Client: The target is an SGNH hydrolase-type esterase domain-containing protein from Mesangiospermae, and the sequence may be one domain of it: MVGPGRPQIVLFGSSIVQYSFSDGGWGATLANIYSRTADVILRGYAGWNSRSALRVLNQVFPKDAVIQPSLVIVYFGGNDSVPPHPSGQGPHVPLSEFTENMRKIGEHLLSLSDKTRVIFLTPPPMNERQIQLVFGDAMKGRSNELCRPYAEALLSLCREINVKGIDLWSAIQQQDDWLNTCFTDGIHFTAKASEIVVKEILKVLREADWKPSLHRKSLPVEFPFDSGLPNSPRHSDLELSRNKKLEPRL
The starting binder is a nanobody (VHH) of 126 residues: QVQLQESGGGLVQAGGSLRLSCAASGSLFNVLMMGWYRQAPGKEREFVAGIFFGGMISYADSVKGRFTISRDNAKNTVYLQMNSLKPEDTAVYYCAVRKFTVTKTSSGPTGGIDYWGQGTQVTVSS

Predicted structure:
Amino acid sequence: MVGPGRPQIVLFGSSIVQYSFSDGGWGATLANIYSRTADVILRGYAGWNSRSALRVLNQVFPKDAVIQPSLVIVYFGGNDSVPPHPSGQGPHVPLSEFTENMRKIGEHLLSLSDKTRVIFLTPPPMNERQIQLVFGDAMKGRSNELCRPYAEALLSLCREINVKGIDLWSAIQQQDDWLNTCFTDGIHFTAKASEIVVKEILKVLREADWKPSLHRKSLPVEFPFDSGLPNSPRHSDLELSRNKKLEPRL
Amino acid sequence: QVQLQESGGGLVQAGGSLRLSCAASGSLFNVLMMGWYRQAPGKEREFVAGIFFGGMISYADSVKGRFTISRDNAKNTVYLQMNSLKPEDTAVYYCAVRKFTVTKTSSGPTGGIDYWGQGTQVTVSS
Repeated sequence: MVGPGRPQIVLFGSSIVQYSFSDGGWGATLANIYSRTADVILRGYAGWNSRSALRVLNQVFPKDAVIQPSLVIVYFGGNDSVPPHPSGQGPHVPLSEFTENMRKIGEHLLSLSDKTRVIFLTPPPMNERQIQLVFGDAMKGRSNELCRPYAEALLSLCREINVKGIDLWSAIQQQDDWLNTCFTDGIHFTAKASEIVVKEILKVLREADWKPSLHRKSLPVEFPFDSGLPNSPRHSDLELSRNKKLEPRL
Repeated sequence: QVQLQESGGGLVQAGGSLRLSCAASGSLFNVLMMGWYRQAPGKEREFVAGIFFGGMISYADSVKGRFTISRDNAKNTVYLQMNSLKPEDTAVYYCAVRKFTVTKTSSGPTGGIDYWGQGTQVTVSS
């Protein structure tokens, strides 16, 4: 572990999370925004569903870790909503199981520490025609009709377990011409859609009444002598930087 | 930045089998698809089989049931097992990689391919 510790913001999810660190992606943009105040950690697993996530949850987020995350942003659900294949293969998870899996994930994450916060992202909408043209049979059966209930169930779950939910389903559809501007392949985000995701996340971080705050402007830089004044380092601040546990060590 | 090296092509009698390999190296992050295309003389390059992100597999209708695509992640190698070969399978077979980027928008199977191999000839004699 590098030190000194900063708040950890973990991005946990499927391909939309895994690819978010692409140039102009929403995870990379968050890492840039928090570049002096938090560590943004990528845990994206393309193709995974809530069942896969639950299976490894204790390994990715062990309860006995010395440093616990300050925030976990979670995305699963798009893959879960794909209809069952007759062979039993594929990523389908029934809606009731998906909801219970996400409950277990949320409850586990909240139990990691009293300062760990959780945001769930709903499944976004998709461009079904583009999916067919780009992926053919590999992604057959994905539809907005089948996916919408998963987004709705997740929002209801967030209210029930007191986790912040971001309704990407609605937010993306509010953009003019979103079908043609928000997807690179019908599933994964363009820069335009990535900006929406960042905006929604930053809104939650700004408006949450969390103590301590995770708003970027409320977080200190990790070295007291580096208060944003590039020509005024103070060595006495280094001598006073003892571990009073004012913040969780990352 | 990605290099693709096909191997395993050759001449085979109708009904025979061949196994193609594609060894990939270089910047193999953000890969959405690795797979195979083919081009017969005088024809356009067409999709044969692909492994997409998350392990999802697709085949062209003309090869379903006869061809099997697989991947060895440790070797970054994709294989195409071709059984029950027909003279109409005669073509140059190309390995292909599609990567994700936020600026690329695609609406077709060949328009989004970022890297192609050099090709390997498959000839099926009657």
Where does the binder sit, and what do your answers rest on?

Consultant: The modelled site is a pocket-like patch built from helix residues (S15, Y19, Q130, V134, F135, D137, A138, M139, A191) and loops (S22 to G24, A46, G47, T184, H188 to T190). It is largely greasy, with polar backbone exposed in the loops and an acid at D137. All three of the binder's CDRs reach it: N30, V31 and L32 from CDR1, F52, F53, M56 and S58 from CDR2, and F100, V102 and S106 from CDR3. The framework adds K64, in a salt bridge with the target's D137. Structures and outcomes alike are computed, not measured: each verdict on binding comes from how a structure prediction model rated the interface. Numbering simply counts along each chain, so it isn't a standard antibody scheme.

Client: Start with F100→Y in CDR3. The old phenylalanine lies against the target's Y19, S22, T184 and H188. Is this replacement an upgrade?

Consultant: Yes, a predicted upgrade, and Y100 joins the template. The new ring still covers Y19, S22 and H188, and its side chain gains an H-bond to the backbone of the target's F189. Tyrosine probably helps by keeping the aromatic surface while adding a polar group that the loop can use.

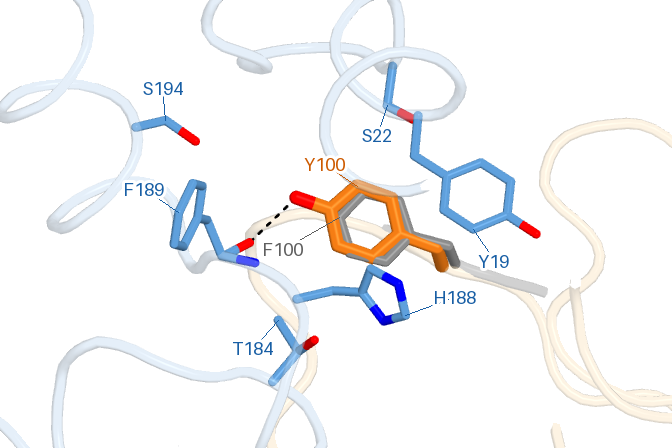
Close-up of F100→Y, with the old side chain in gray, the new one in orange and the target's Y19, S22, T184, H188, F189 and S194 in blue. Here and below, any dashes link polar atoms that lie close in one sampled model; the text counts only contacts that most of the models share.

Client: Next, Y59→M, at the end of CDR2. Y59 only grazes the target's D137. Does this make the design a weaker binder?

Consultant: No, predicted binding is essentially unchanged, so the template keeps Y59. M59 also does no more than graze D137. With so little contact at stake, the side chain's identity likely matters little here.

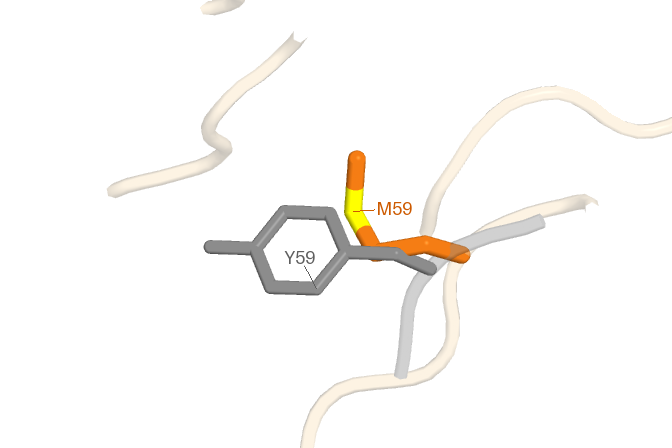
Close-up of Y59→M, with the old side chain in gray and the new one in orange; no target residue is close enough to be drawn.

Client: Now a double mutant, F53→Y + T101→S. F53, in CDR2, is surrounded by the target's S15, Y19, A46, F135, M139 and H188, while T101, in CDR3, makes only slight contact with T184. If I introduce both, does predicted binding go down?

Consultant: No, it goes up, and both replacements enter the template. Y53 keeps every one of those neighbors except Y19, S101 still makes only slight contact with T184, and the binder's M56 now reaches the target's A138. Because the two changes came together, the gain can't be assigned to either.

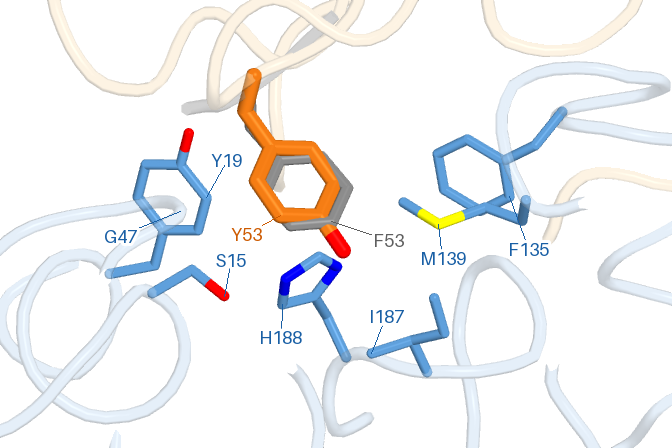
Close-up of F53→Y, with the old side chain in gray, the new one in orange and the target's S15, Y19, G47, F135, M139, I187 and H188 in blue.

Client: Another pair: F52→Y + S101→K. F52, in CDR2, rests on the target's F135 and A138; S101 is the residue just introduced. What's the predicted binding outcome?

Consultant: A large reduction, so the template stays as it was. Y52 keeps A138 but loses F135, K101 has no lasting contact with the target, and the whole binding mode moves. The backbone H-bond from the binder's S106 to the target's Q130 goes too. The model can't say which replacement does the harm.

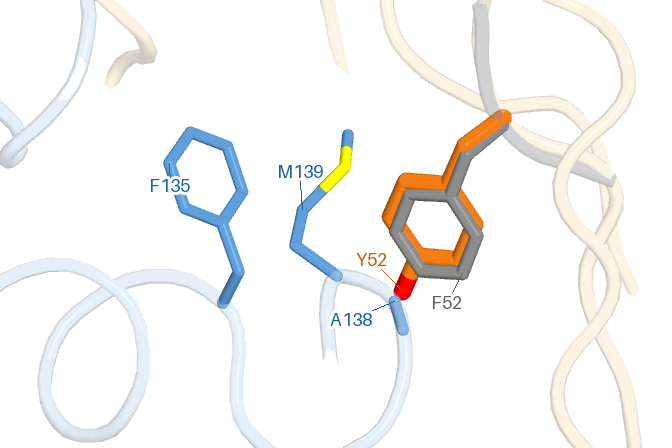
Close-up of F52→Y, with the old binder laid onto the new pose, the old side chain in gray, the new one in orange and the target's F135, A138 and M139 in blue.

Client: Take S106→I, in CDR3. S106 holds the target through its backbone, with H-bonds to Q130 and T184. Is this mutant predicted to bind more tightly or more loosely than the template?

Consultant: More tightly, and I106 is carried forward. Both backbone H-bonds survive, and the new side chain settles against the target's V134, although M56 gives up its contact with A138. The likely reason is that a greasy side chain suits a greasy neighbor, where serine's had nothing to touch.

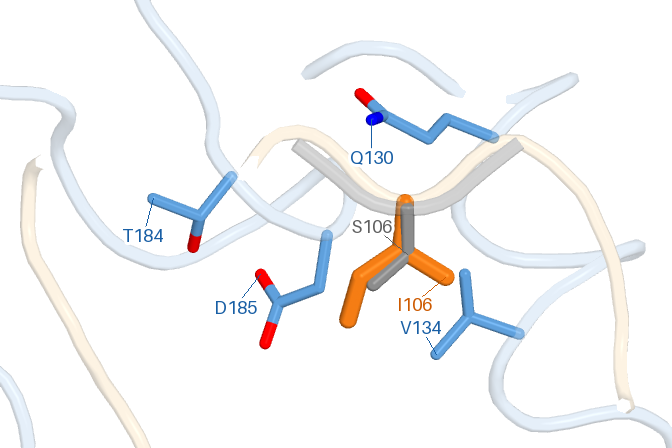
Close-up of S106→I, with the old side chain in gray, the new one in orange and the target's Q130, V134, T184 and D185 in blue.

Client: Then S58→W, in CDR2. In the present template, S58's side chain makes an H-bond to the backbone of the target's D137 and lies against A138. Weaker or stronger?

Consultant: Weaker, by prediction; S58 stays. W58 spreads over the target's F135, G136 and D137, and M56 touches A138 again, but the H-bond to D137 is gone. The added surface apparently doesn't repay that loss.

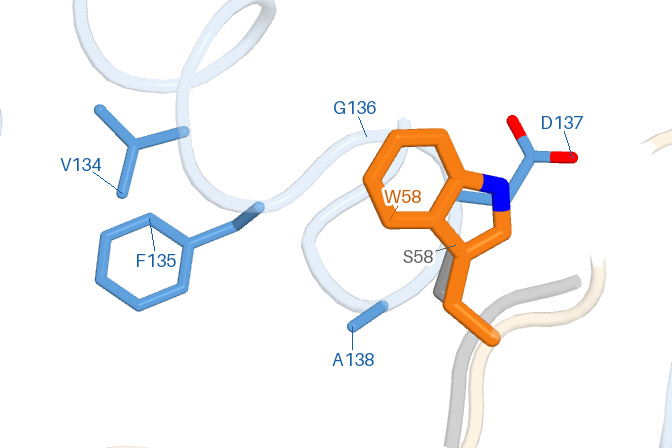
Close-up of S58→W, with the old side chain in gray, the new one in orange and the target's V134, F135, G136, D137 and A138 in blue.

Client: What about K104→L, in CDR3? K104 has only a passing contact with the target's T184. Is it an upgrade?

Consultant: No, a steep predicted downgrade, and K104 remains. L104 has the same passing contact with T184, so the contacts don't explain the size of the drop. The change does swap a positive charge for a greasy side chain, but how that costs binding isn't visible here.

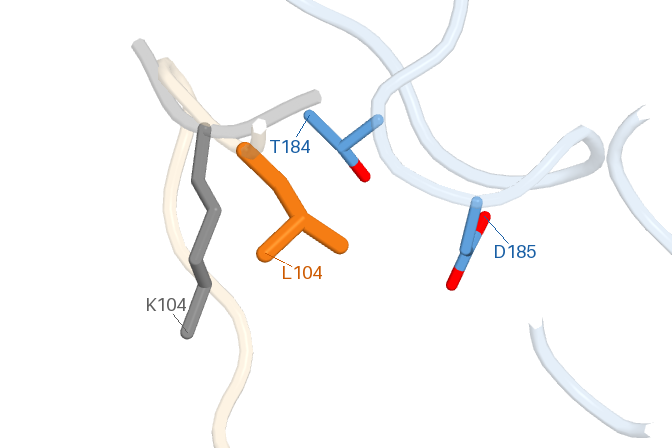
Close-up of K104→L, with the old side chain in gray, the new one in orange and the target's T184 and D185 in blue.

Client: Back to CDR2 with a gentler change, S58→T. It keeps a hydroxyl at the position that bonds to the backbone of the target's D137 and touches A138. Does it make the design a weaker binder?

Consultant: Yes, weaker by prediction, so serine stays. T58 lies against both D137 and A138, but its H-bond now goes to the backbone of A138 instead of D137. Serine's particular bond to D137 seems to be worth more than the extra bulk.

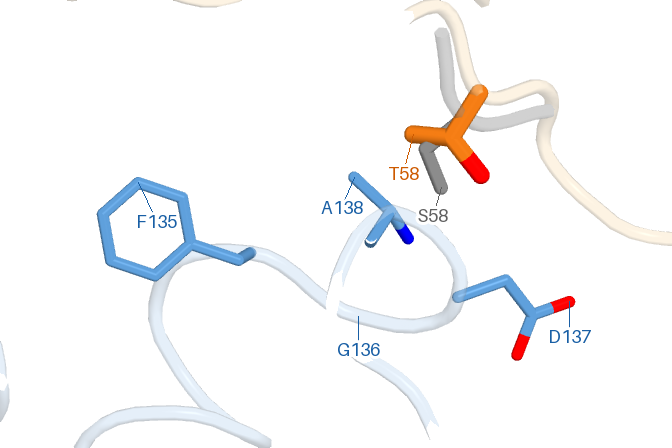
Close-up of S58→T, with the old side chain in gray, the new one in orange and the target's F135, G136, D137 and A138 in blue.

Client: If I introduce S101→R in CDR3, where S101 just brushes the target's T184, does predicted binding go down?

Consultant: Yes, it drops sharply, and S101 stays. R101 also just brushes T184, so the contacts offer no clear cause. A long, charged side chain may simply be a poor fit at this spot, but that is a guess from size and charge alone.

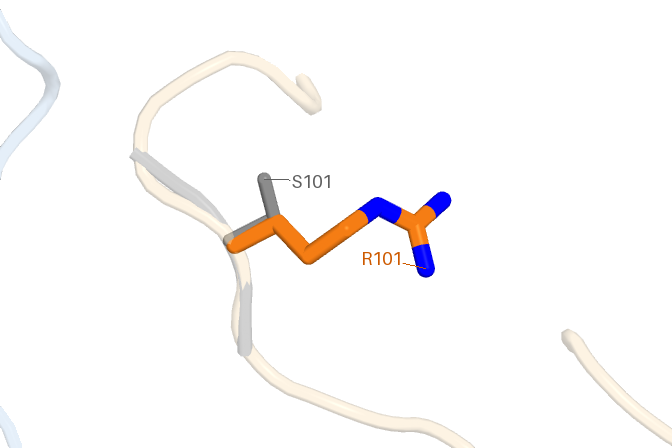
Close-up of S101→R, with the old side chain in gray and the new one in orange; no target residue is close enough to be drawn.

Client: Now I106→K. I106 has its two backbone H-bonds, to the target's Q130 and T184, and its side chain against V134. What's the predicted binding outcome?

Consultant: A large reduction; I106 stays. K106 keeps none of those contacts, backbone H-bonds included. A charged side chain is probably a bad match for greasy V134, and here the loop's hold is lost along with it.

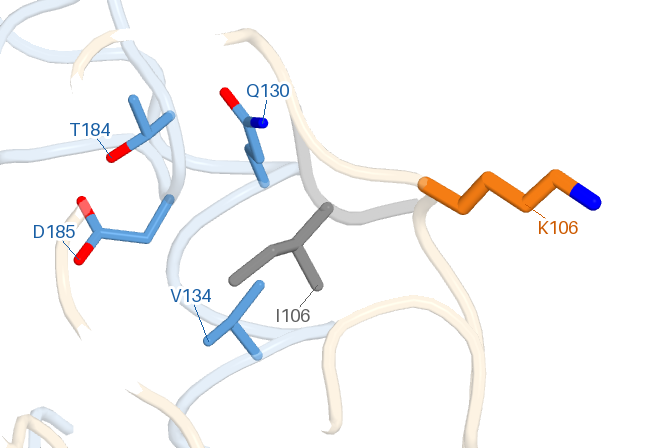
Close-up of I106→K, with the old side chain in gray, the new one in orange and the target's Q130, V134, T184 and D185 in blue.

Client: A pair again: F52→V + K104→H. F52 covers the target's F135 and A138, and K104 lightly touches T184. Is this mutant predicted to bind more tightly or more loosely than the template?

Consultant: More loosely, so neither replacement is kept. V52 still reaches F135 and A138, H104 still lightly touches T184, and M56 trades the target's M139 for G90. Valine offers less surface than phenylalanine, which may contribute, but the pair can't be separated.

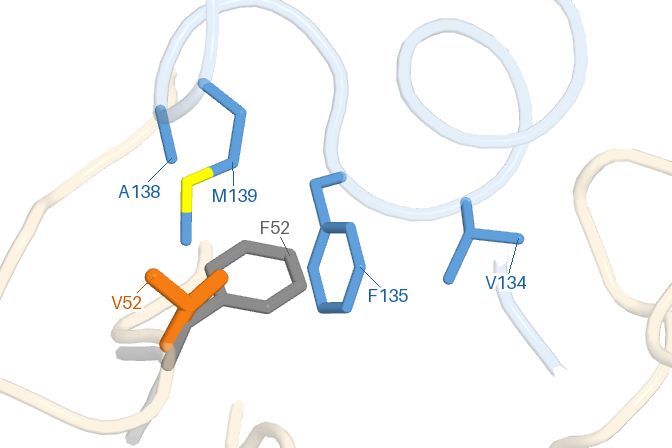
Close-up of F52→V, with the old side chain in gray, the new one in orange and the target's V134, F135, A138 and M139 in blue.

Client: And I57→L, in CDR2, where I57 sits at the edge of the target's A138? Weaker or stronger?

Consultant: Neither, by prediction; the template keeps I57. L57 sits at the edge of A138 and D137. The two side chains are alike in size and greasiness, and neither is deeply engaged, which probably explains the tie.

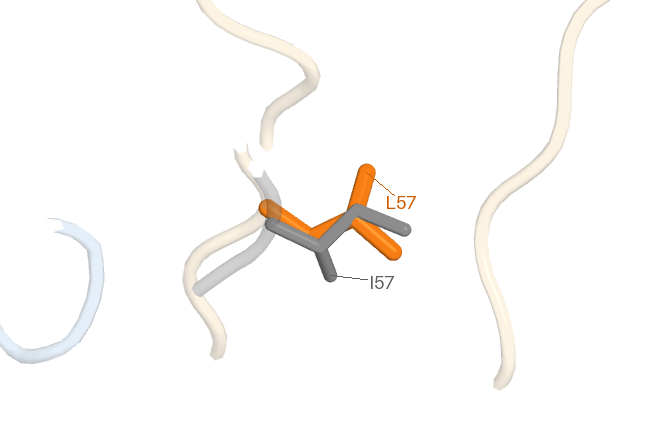
Close-up of I57→L, with the old side chain in gray and the new one in orange; no target residue is close enough to be drawn.

Client: Return to position 100 with Y100→M. Y100 now contacts the target's Y19, S22, H188 and F189, with its side-chain H-bond to the backbone of F189. Is methionine an upgrade?

Consultant: No, a severe predicted downgrade, and Y100 stays. M100 keeps only Y19 and H188 and loses the H-bond. In CDR1, N30 gives up its H-bond to the target's S22 and touches Y19, while L32 moves from Y19 to F135. Losing both the aromatic ring and the polar group is the likely cause.

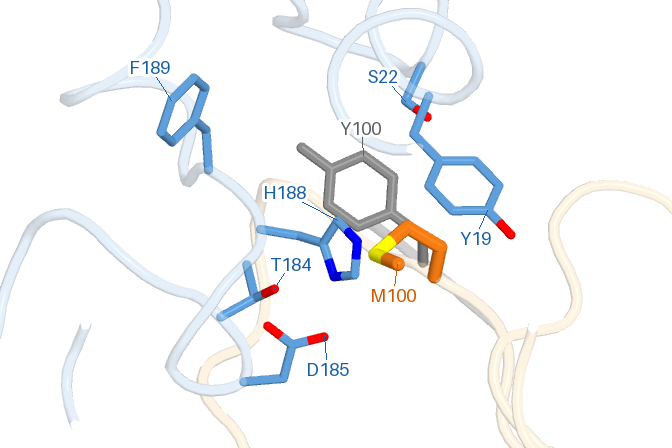
Close-up of Y100→M, with the old side chain in gray, the new one in orange and the target's Y19, S22, T184, D185, H188 and F189 in blue.

Client: In CDR1, N30→K. N30's side chain is H-bonded to the target's S22. Does lysine make the design a weaker binder?

Consultant: Yes, weaker by prediction, and N30 stays. K30 rests against S22 without the H-bond, and although M56 picks up A138, that doesn't compensate. The lost H-bond is the likeliest reason.

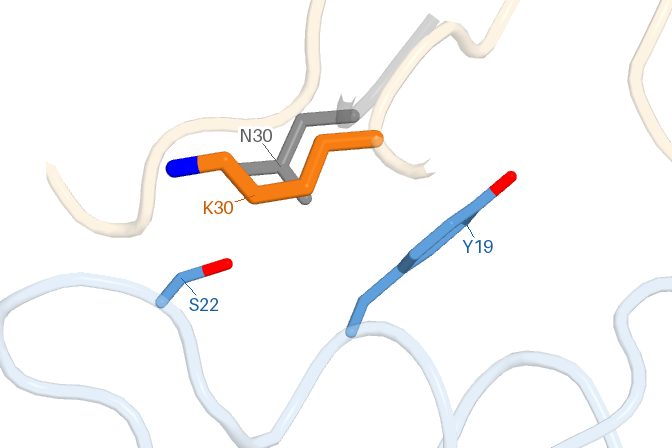
Close-up of N30→K, with the old side chain in gray, the new one in orange and the target's Y19 and S22 in blue.

Client: If I introduce Y100→L instead, replacing the same ring and the same H-bond to F189, does predicted binding go down?

Consultant: Yes, it falls a long way, and Y100 stays. L100 touches only the target's Y19 and H188. Nearby, L32 loses Y19 and V102 swaps A191 for D23, while N30 gains Y19 and I106 gains T184. Greasiness alone seems unable to replace an aromatic ring with a polar group.

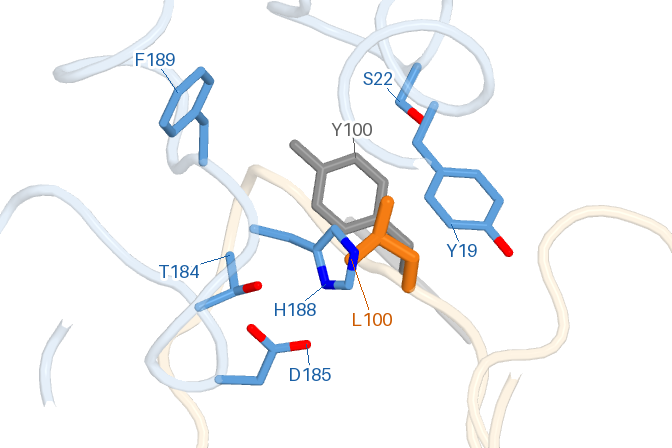
Close-up of Y100→L, with the old side chain in gray, the new one in orange and the target's Y19, S22, T184, D185, H188 and F189 in blue.

Client: One more pair: I57→V + V102→D. I57 skims the target's A138. V102, in CDR3, nestles against G24, T190 and A191 and shares a backbone-to-backbone H-bond with A191. What's the predicted binding outcome?

Consultant: A large reduction; neither is kept. V57 lands on the target's Q89. D102 bonds to the backbone of D23 but loses all of V102's contacts, and the binding mode moves, costing the H-bonds from N30 and V31. Placing a negative charge beside the acidic D23 is a plausible cause, though the replacements weren't separated.

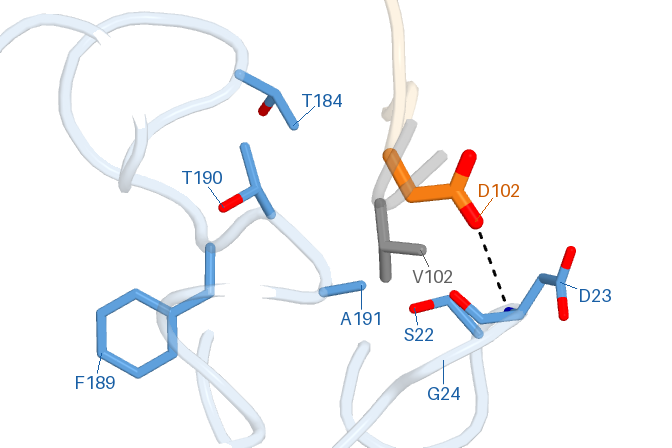
Close-up of V102→D, with the old side chain in gray, the new one in orange and the target's S22, D23, G24, T184, F189, T190 and A191 in blue.

Client: Finally for CDR2, Y53→F, which restores the original ring. Y53 touches the target's S15, A46, G47, F135, M139 and H188. Is it predicted to bind more tightly or more loosely than the template?

Consultant: Neither; it comes out about as well, so Y53 stays. F53 gives up G47 and gains Y19 and I187. The aromatic ring probably does most of the work here, with the hydroxyl adding little.

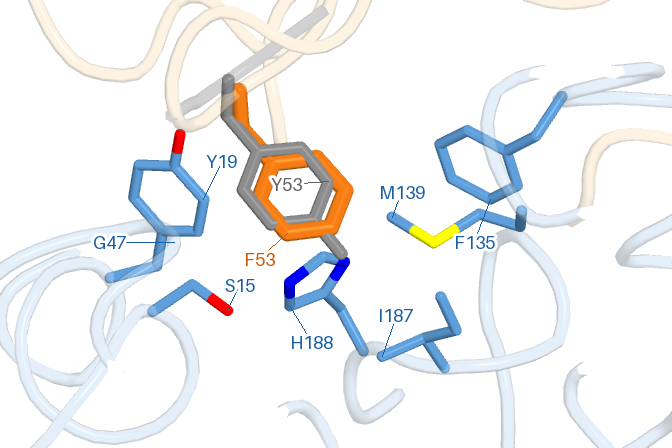
Close-up of Y53→F, with the old side chain in gray, the new one in orange and the target's S15, Y19, G47, F135, M139, I187 and H188 in blue.

Client: Which design is the overall best, then?

Consultant: The current template, which carries F53→Y, F100→Y, T101→S and S106→I. It is predicted to bind far better than the starting design, and its modelled interface is confident: QVQLQESGGGLVQAGGSLRLSCAASGSLFNVLMMGWYRQAPGKEREFVAGIFYGGMISYADSVKGRFTISRDNAKNTVYLQMNSLKPEDTAVYYCAVRKYSVTKTISGPTGGIDYWGQGTQVTVSS

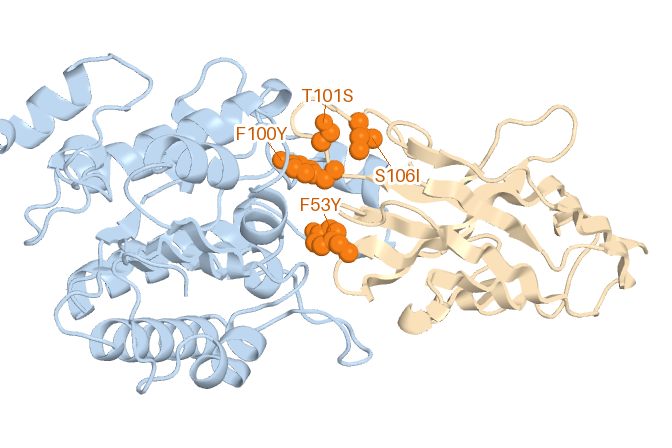
The whole final complex, with the target in pale blue, the binder in pale orange and the side chains that differ from the start shown as orange spheres.

Client: What does this target want from a binder?

Consultant: The predictions favor a tyrosine at 100 above all: an aromatic ring against the target's Y19 and H188, plus a polar group for the backbone of F189. Phenylalanine is second best, and methionine and leucine fail badly. At 106 they favor a greasy side chain beside V134, with isoleucine ahead of serine and lysine far behind.

Position 53 wants an aromatic ring, and tyrosine and phenylalanine come out level in the final setting. That leaves open how much T101→S contributed to the earlier gain. At 101, keep the side chain small: arginine alone is very costly, and lysine was part of a failed pair.

Small, exact polar contacts count too. Serine at 58 beats both threonine and tryptophan, and asparagine at 30 beats lysine, in each case where an H-bond is lost or redirected. Keep K104, since leucine there is predicted to be very harmful for reasons the contacts don't show.

Some advice is more tentative. Phenylalanine at 52 and valine at 102 look worth keeping, but their replacements were tested only in pairs. Positions 57 and 59 tolerate the single swaps tried, so they offer little leverage. K64's salt bridge with D137 was never tested, though its charges are well matched.

In general, avoid putting charge against the greasy patch or an acid beside D23, and don't assume that more contact means better predicted binding.